# Design review: a minibinder against the putative pre-16S rRNA nuclease from Pseudomonadota

Target, the putative pre-16S rRNA nuclease: MSTLAMPDVPSHLHTFLAFDYGLKRTGVAVGSRLLRSAQPQGTIQAVGEARFAPIEARIREWQPDALVVGVPFHPDGASHENTERARKFARQLRGRYRLPVFEVDERYSTTEALQAGAKDADAAAACIILEQFLRNLP

Starting minibinder: DIDAMLEILDEAISALQRIFEAVEASGDDPELARDIWKILIRLEKIWRRLKEIRERQRRRRRRSQ

Folding the sequences together gives this model.
Amino acid sequence: MSTLAMPDVPSHLHTFLAFDYGLKRTGVAVGSRLLRSAQPQGTIQAVGEARFAPIEARIREWQPDALVVGVPFHPDGASHENTERARKFARQLRGRYRLPVFEVDERYSTTEALQAGAKDADAAAACIILEQFLRNLP
Amino acid sequence: DIDAMLEILDEAISALQRIFEAVEASGDDPELARDIWKILIRLEKIWRRLKEIRERQRRRRRRSQ
């Protein structure tokens, strides 16, 4: 089915902050396990290290129990050019914030169906990724 | 009674979620929708704390029986 198995997510984790990583833009969403839903929270426009101050601000605002990072793959499961960049981003989040970080395979979301030019497309993509993640939790 | 508190909270969360969905669907006031969503997240945190209190009470009752 997938090159990434669905991770075991501890039952005490309820609030999640999700990221749709990009080189210049990172979409943000917040979600609730109890509500099984997510809301887009804008797009961070920054490259490299500059993105982490705005990320920290979102973590302070929403007080998530864990973070979620979308990881892109080609449809056949082969690594996309952004696969390793997203994984590195997830490692940086783990090291900086000492929160659990769950990686989600983007092939099983509808992010590819988003129309080009949609307002806040990155935030909407993060939201779709997080909603799929929440729906698969017990 | 913690069970009664949790039932009331579940009802409040459900009602507020319906209000959120209506405000969001209207598109008239994105700031209000964001404020309501923040309240929902805070209610989830309260819900979790009440569940922890209930679990502690249930453990005490099991030990005393």

Nothing here was measured; all structures and outcomes came from computational prediction.

## The binder's tryptophans and the edge near target His14

Round 1 swapped binder Trp37 to Phe and Trp47 to Tyr, both in the second helix, and predicted binding was essentially unchanged. Phe37 stayed against target Leu35, Ser37, Ala38 and Gln39, exchanging Trp62 for Val30 and Gly31. Tyr47 gave up target His14 and Leu34, and binder Glu44 lost some hydrogen bonding. Neither tryptophan seemed indispensable at this stage, but the starting design remained the incumbent.

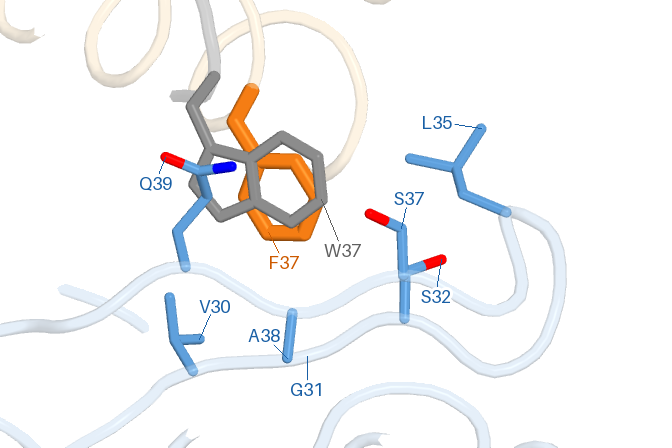
Binder Trp37 to Phe near target Val30, Leu35 and Gln39, with the old side chain gray, the new one orange and target residues blue. In every panel, a dashed line is a polar contact in that particular model; the text follows the consensus of the predictions, so the two can differ.

Round 2 combined binder Trp37 to Phe with Ile39 to Thr and Arg62 to Ser. The variant was predicted to bind about as well as the incumbent and was not kept. Phe37 repeated its shift toward target Val30 and Gly31, while positions 39 and 62 had no lasting contact before or after.

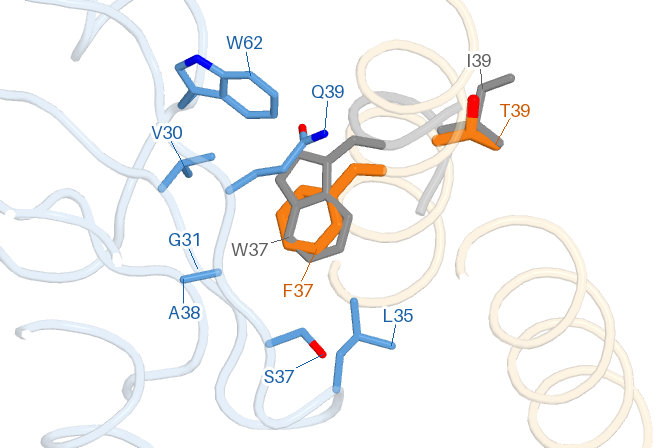
Binder Trp37 to Phe and Ile39 to Thr, with target Val30, Leu35 and Trp62.

In round 3, binder Ile13 to Val and Arg48 to Gln left predicted binding much the same, and the incumbent stood. Either side chain at 13, in the first helix, only grazed target Leu34 and Leu35. Gln48 preserved the contact with target His14 and the hydrogen bond to the His12 backbone. It replaced the salt bridge to target Asp65 with a hydrogen bond, suggesting that the charge was dispensable.

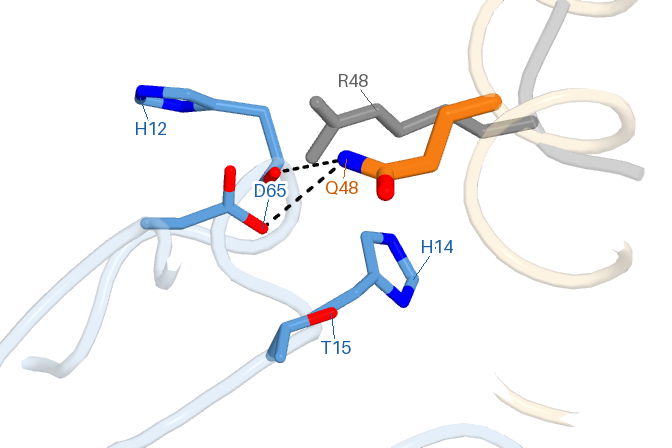
Binder Arg48 to Gln beside target His12, His14 and Asp65.

## The surface from target Leu34 to Trp62

Round 4 swapped binder Arg18 to Ala, Lys38 to Phe and Glu44 to Ala. Predicted binding improved, and all three entered the incumbent. Phe38 lost lysine's salt bridge to target Glu61 but still lay against Glu61 and Trp62. Ala44 retained only a contact with target Leu34, shedding hydrogen bonds to Thr15, Ser32 and the backbone of Arg33 and Leu34. Binder Lys45 gained target Thr15, and position 18 stayed out of contact.

A ring may have suited target Trp62 better than lysine did, and burying glutamate may have cost more than its hydrogen bonds repaid. The combined swaps could not separate these explanations.

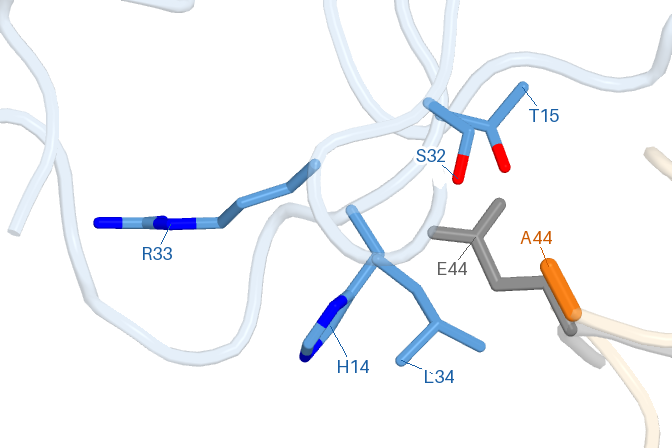
Binder Glu44 to Ala among target Thr15, Ser32, Arg33 and Leu34.

Round 5 tried binder Phe20 to Met, Phe38 to Met and Arg48 to Met, and predicted binding was sharply reduced. No reliable bound arrangement emerged, so new contacts could not be read. In the incumbent, Phe20 had touched target Gln39, Phe38 had covered target Glu61 and Trp62, and Arg48 had reached target His12, His14 and Asp65. Flexible methionines may have loosened several supports at once.

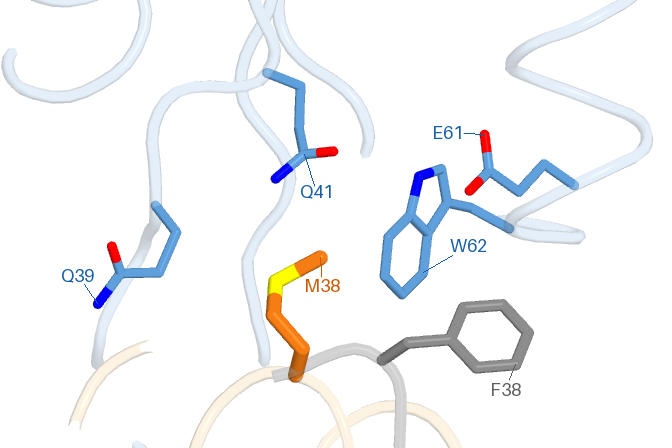
Binder Phe38 to Met near target Glu61 and Trp62.

With binder Phe38 to Leu and Leu40 to Val, the round 6 variant was predicted to bind far worse. Its placement on the target was uncertain. Both swaps preserved hydrophobicity but trimmed side chains that had met target Glu61 and Trp62, or Leu35, which suggested that reach and shape mattered too.

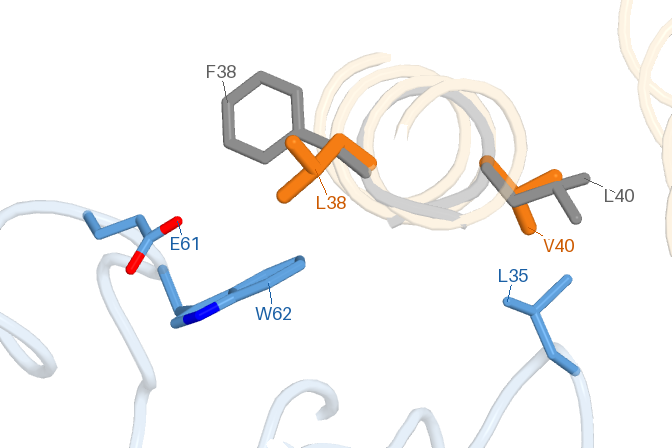
Binder Leu40 to Val and Phe38 to Leu, overlaid on the earlier design's pose, with target Leu35, Glu61 and Trp62.

Round 7 swapped binder Gln17 to Arg, Glu24 to Arg and Ile41 to Val, greatly reducing predicted binding. Arg17 gained firmer contact with target Leu35 and a hydrogen bond to the Leu34 backbone, while Arg24 lost a faint contact with target Gln39. Where Ile41 had rested on target Trp62, the shorter valine only brushed it. Binder Trp37 also left target Trp62, and binder Phe20 left target Gln39. Looser packing plausibly outweighed the new bond, although no swap was isolated.

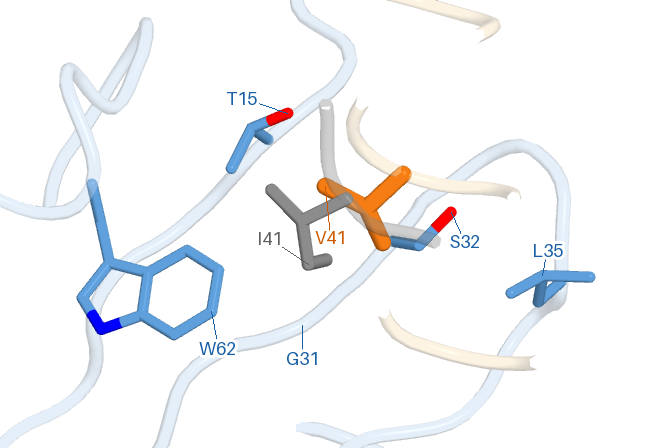
Binder Ile41 to Val among target Thr15, Ser32, Leu35 and Trp62.

## Around target Gln39 and Trp62

Round 8 brought binder Glu24 to Leu and Arg34 to His. This design was predicted to bind better and became the incumbent. Arg34 had bonded to target Gln41 and Glu61 in the starting design but by now had no stable partner; His34 settled against target Trp62. Leu24, like the glutamate, only skimmed target Gln39. The added ring contact offered one explanation, though removing the charge at 24 could also have contributed.

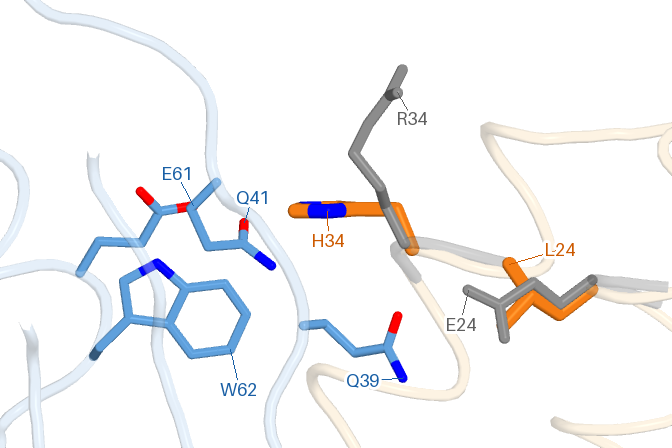
Binder Arg34 to His and Glu24 to Leu, with target Gln39, Gln41, Glu61 and Trp62.

In round 9, binder Phe38 to Met and Ile41 to Ala caused a large drop in predicted binding. The model could not place the variant with confidence. Ile41 had fitted against target Gly31 and Trp62, and alanine probably left a gap there just as Trp62 was losing the binder's Phe38 ring.

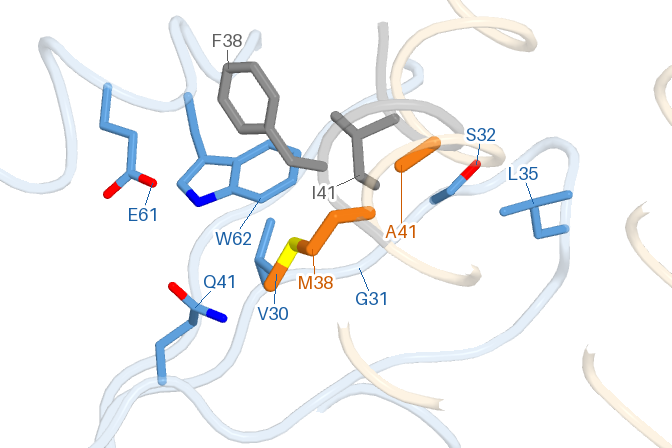
Binder Ile41 to Ala and Phe38 to Met near target Gly31, Glu61 and Trp62.

Round 10 paired binder Leu24 to Phe with Ile41 to Ala, and predicted binding was much reduced. No dependable complex emerged even with Phe38 intact. Because Leu24 had only marginal contact with target Gln39, the missing isoleucine bulk was the likelier cause, though a poor fit of Phe24 was not excluded.

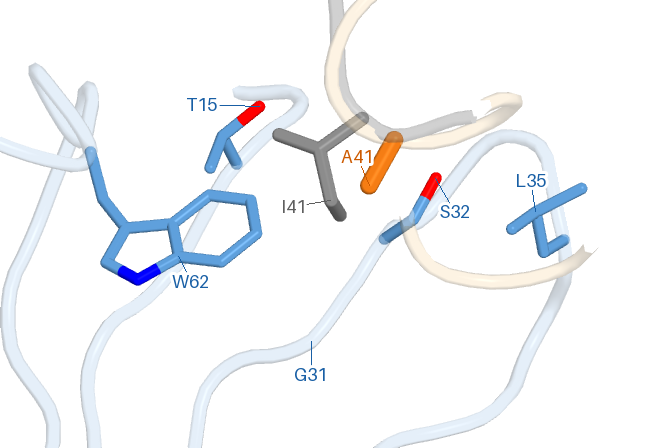
Binder Ile41 to Ala beside target Gly31, Leu35 and Trp62.

Binder Phe38 to Val and Leu40 to Ile, in round 11, gave a design predicted to bind far worse. Val38 touched target Trp62 but no longer Glu61, and Ile40 still met target Leu35. Binder Trp37 lost target Ser37, and binder Ala44 lost target Leu34. These modest changes did not fully explain the drop. Both new residues branch close to the backbone, which may have disfavored the helix or disturbed its fit.

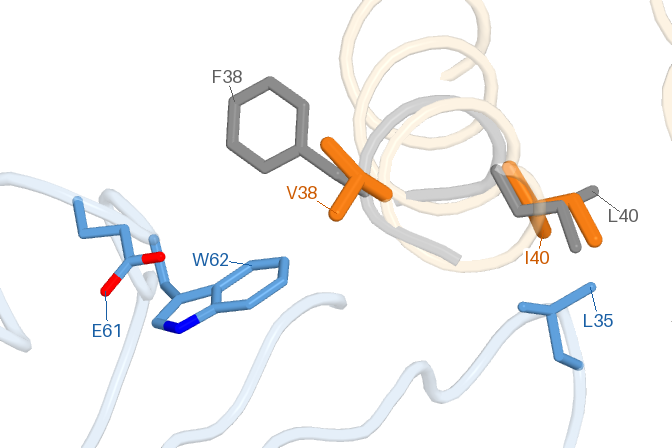
Binder Phe38 to Val and Leu40 to Ile, with target Leu35, Glu61 and Trp62.

Round 12 swapped binder Phe20 to Gln and Ile41 to Ala. Predicted binding fell steeply, leaving no trustworthy pose to inspect. Losing the ring against target Gln39 may have mattered, but Ala41 had now fared badly alongside three different swaps, pointing to a need for bulk against target Gly31 and Trp62.

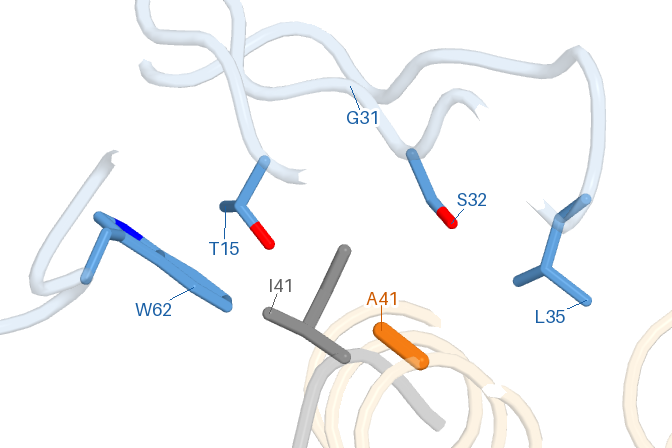
Binder Ile41 to Ala among target Thr15, Gly31, Ser32 and Trp62.

The round 13 variant, binder His34 to Asn and Trp37 to Met, was predicted to bind worse. Asn34 kept target Trp62 and added a hydrogen bond to Gln41. Met37 held most of tryptophan's neighbors but lost target Trp62, while binder Ala44 and Trp47 both parted from target Leu34. Despite new contacts from binder Phe20 and Ile41, the thinner methionine may have seated the helix less well than an aromatic ring.

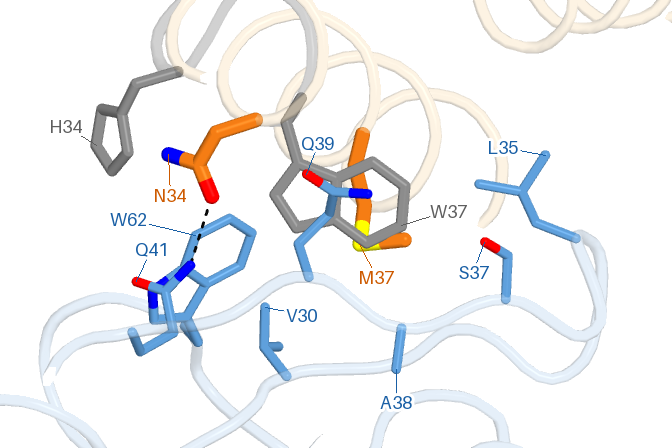
Binder Trp37 to Met and His34 to Asn near target Leu35, Gln39, Gln41 and Trp62.

## The target's His14 loop and the adjoining hydrophobic face

Round 14 tried binder Arg42 to Asn and Arg48 to Lys. Predicted binding hardly moved, and the round 8 incumbent remained. Asn42 lost a glancing contact with target Gln63. Lys48 kept arginine's contacts with target His12 and His14 and added a salt bridge to Asp65, again suggesting that this charge pair counted for little.

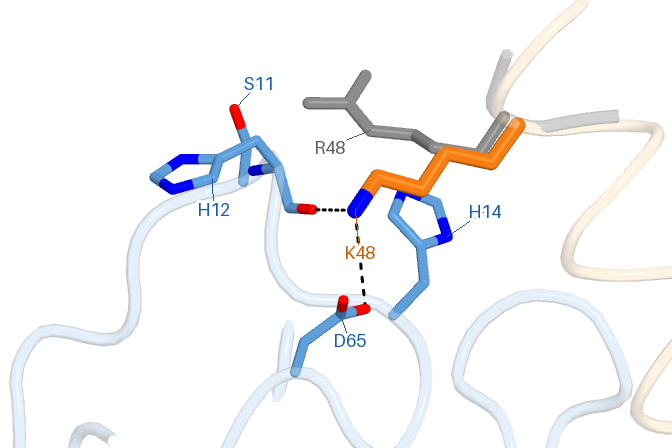
Binder Arg48 to Lys beside target His12, His14 and Asp65.

In round 15, binder Leu40 to Asp and Ala44 to Ser severely reduced predicted binding. No convincing bound pose was found. The old side chains had rested on target Leu35 and Leu34, respectively. Polar replacements, especially charged aspartate, would be costly to strip of water against those leucines, a likely reason for the loss.

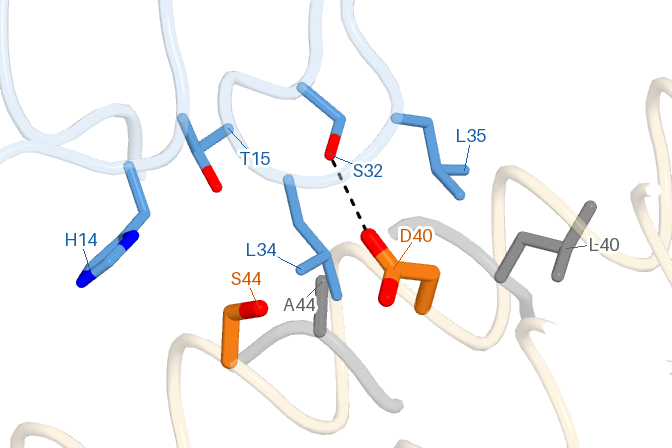
Binder Leu40 to Asp and Ala44 to Ser, with target Ser32, Leu34 and Leu35.

Round 16 swapped binder Phe38 to Met and Arg42 to Ile, and the variant was predicted to bind worse. Met38 kept target Trp62 but lost Glu61. Neither Ile42 nor binder Lys45 lay against target Gln63 any longer, and a new hydrogen bond from binder Gln17 to the target Leu35 backbone did not compensate. The milder decline suggested that the accompanying swaps had deepened the losses with Met38 in rounds 5 and 9.

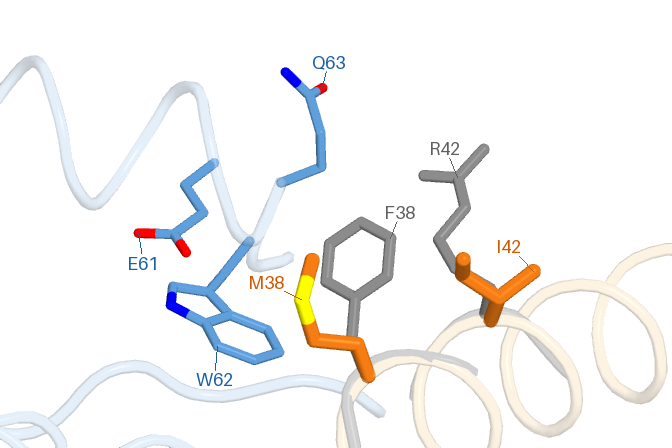
Binder Phe38 to Met and Arg42 to Ile near target Glu61, Trp62 and Gln63.

Round 17 introduced binder Phe20 to His and Arg48 to Tyr. Predicted binding improved, and both were carried forward. His20 preserved the contact with target Gln39. Tyr48 gave up the bond to target His12 but spread across His14, Arg33 and Leu34, hydrogen bonding to the Leu34 backbone. Binder His34 gained a hydrogen bond to target Glu61, while binder Lys45 traded some contacts at target Trp62 and Gln63 for His14. Tyrosine's broad ring and hydroxyl plausibly suited this mixed surface, though His20 may have shared the credit.

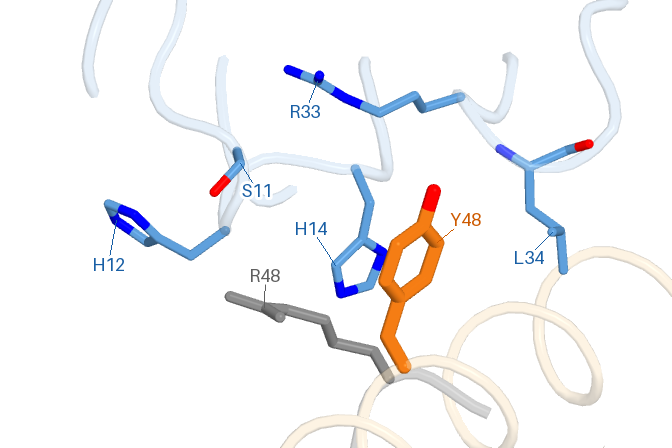
Binder Arg48 to Tyr among target His12, His14, Arg33 and Leu34.

Round 18 combined binder His34 to Asn, Trp37 to Phe and Tyr48 to Gln, and predicted binding was greatly reduced. Asn34 bonded to target Gln39 and Gln41 instead of Glu61, and Phe37 exchanged target Ser37 for Gly31. Gln48 lost target Arg33 and the Leu34 backbone bond, while binder Ile41 slipped off target Gly31. Phe37 and Gln48 had each appeared in neutral variants of the starting design, so the loss may have reflected the removal of tyrosine, the change at 34 or the combination.

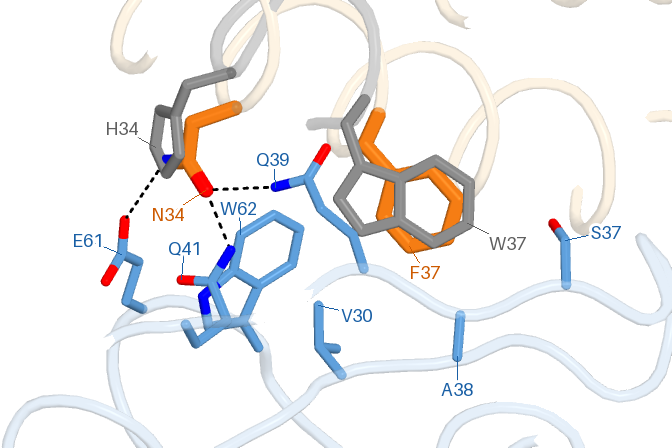
Binder Trp37 to Phe and His34 to Asn, with target Val30, Gln39, Gln41 and Trp62.

## The whole interface

The round 17 design was the best overall and was predicted to bind far better than the start. It carried Arg18 to Ala, Phe20 to His, Glu24 to Leu, Arg34 to His, Lys38 to Phe, Glu44 to Ala and Arg48 to Tyr.

Final minibinder: DIDAMLEILDEAISALQAIHEAVLASGDDPELAHDIWFILIRLAKIWYRLKEIRERQRRRRRRSQ

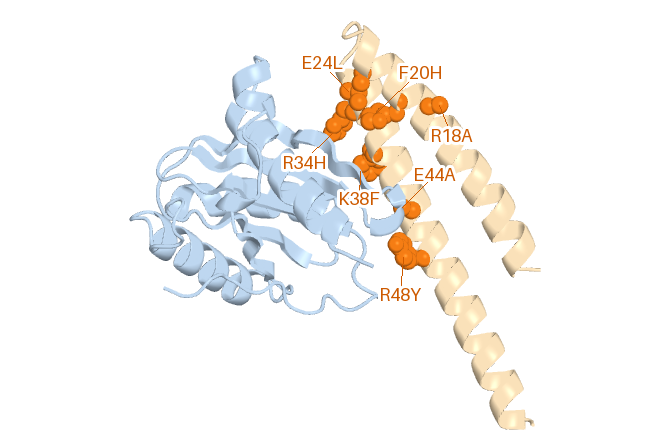
The final complex, with the target pale blue, the binder pale orange and side chains that differ from the start shown as orange spheres.

The predictions favored a largely hydrophobic face on the binder's second helix, with His34, Trp37, Phe38 and Ile41 gathered around target Trp62. That meant rings at 34, 37 and 38, and isoleucine's full bulk at 41. They also favored leucine at 40 against target Leu35, a small nonpolar residue at 44 against target Leu34, and tyrosine at 48 across target His14, Arg33 and Leu34. Binder Gln17, His20, Lys45 and Trp47 completed the rim.

The swaps to avoid, by these predictions, were smaller residues at 41, aliphatic replacements at 37 or 38, valine or isoleucine at 40, and polar residues at 40 and 44. Extra salt bridges or hydrogen bonds were no assurance of better predicted binding. Since every round changed several residues, these preferences remained inferences, with the most consistent support for keeping Phe38 and Ile41 against target Trp62.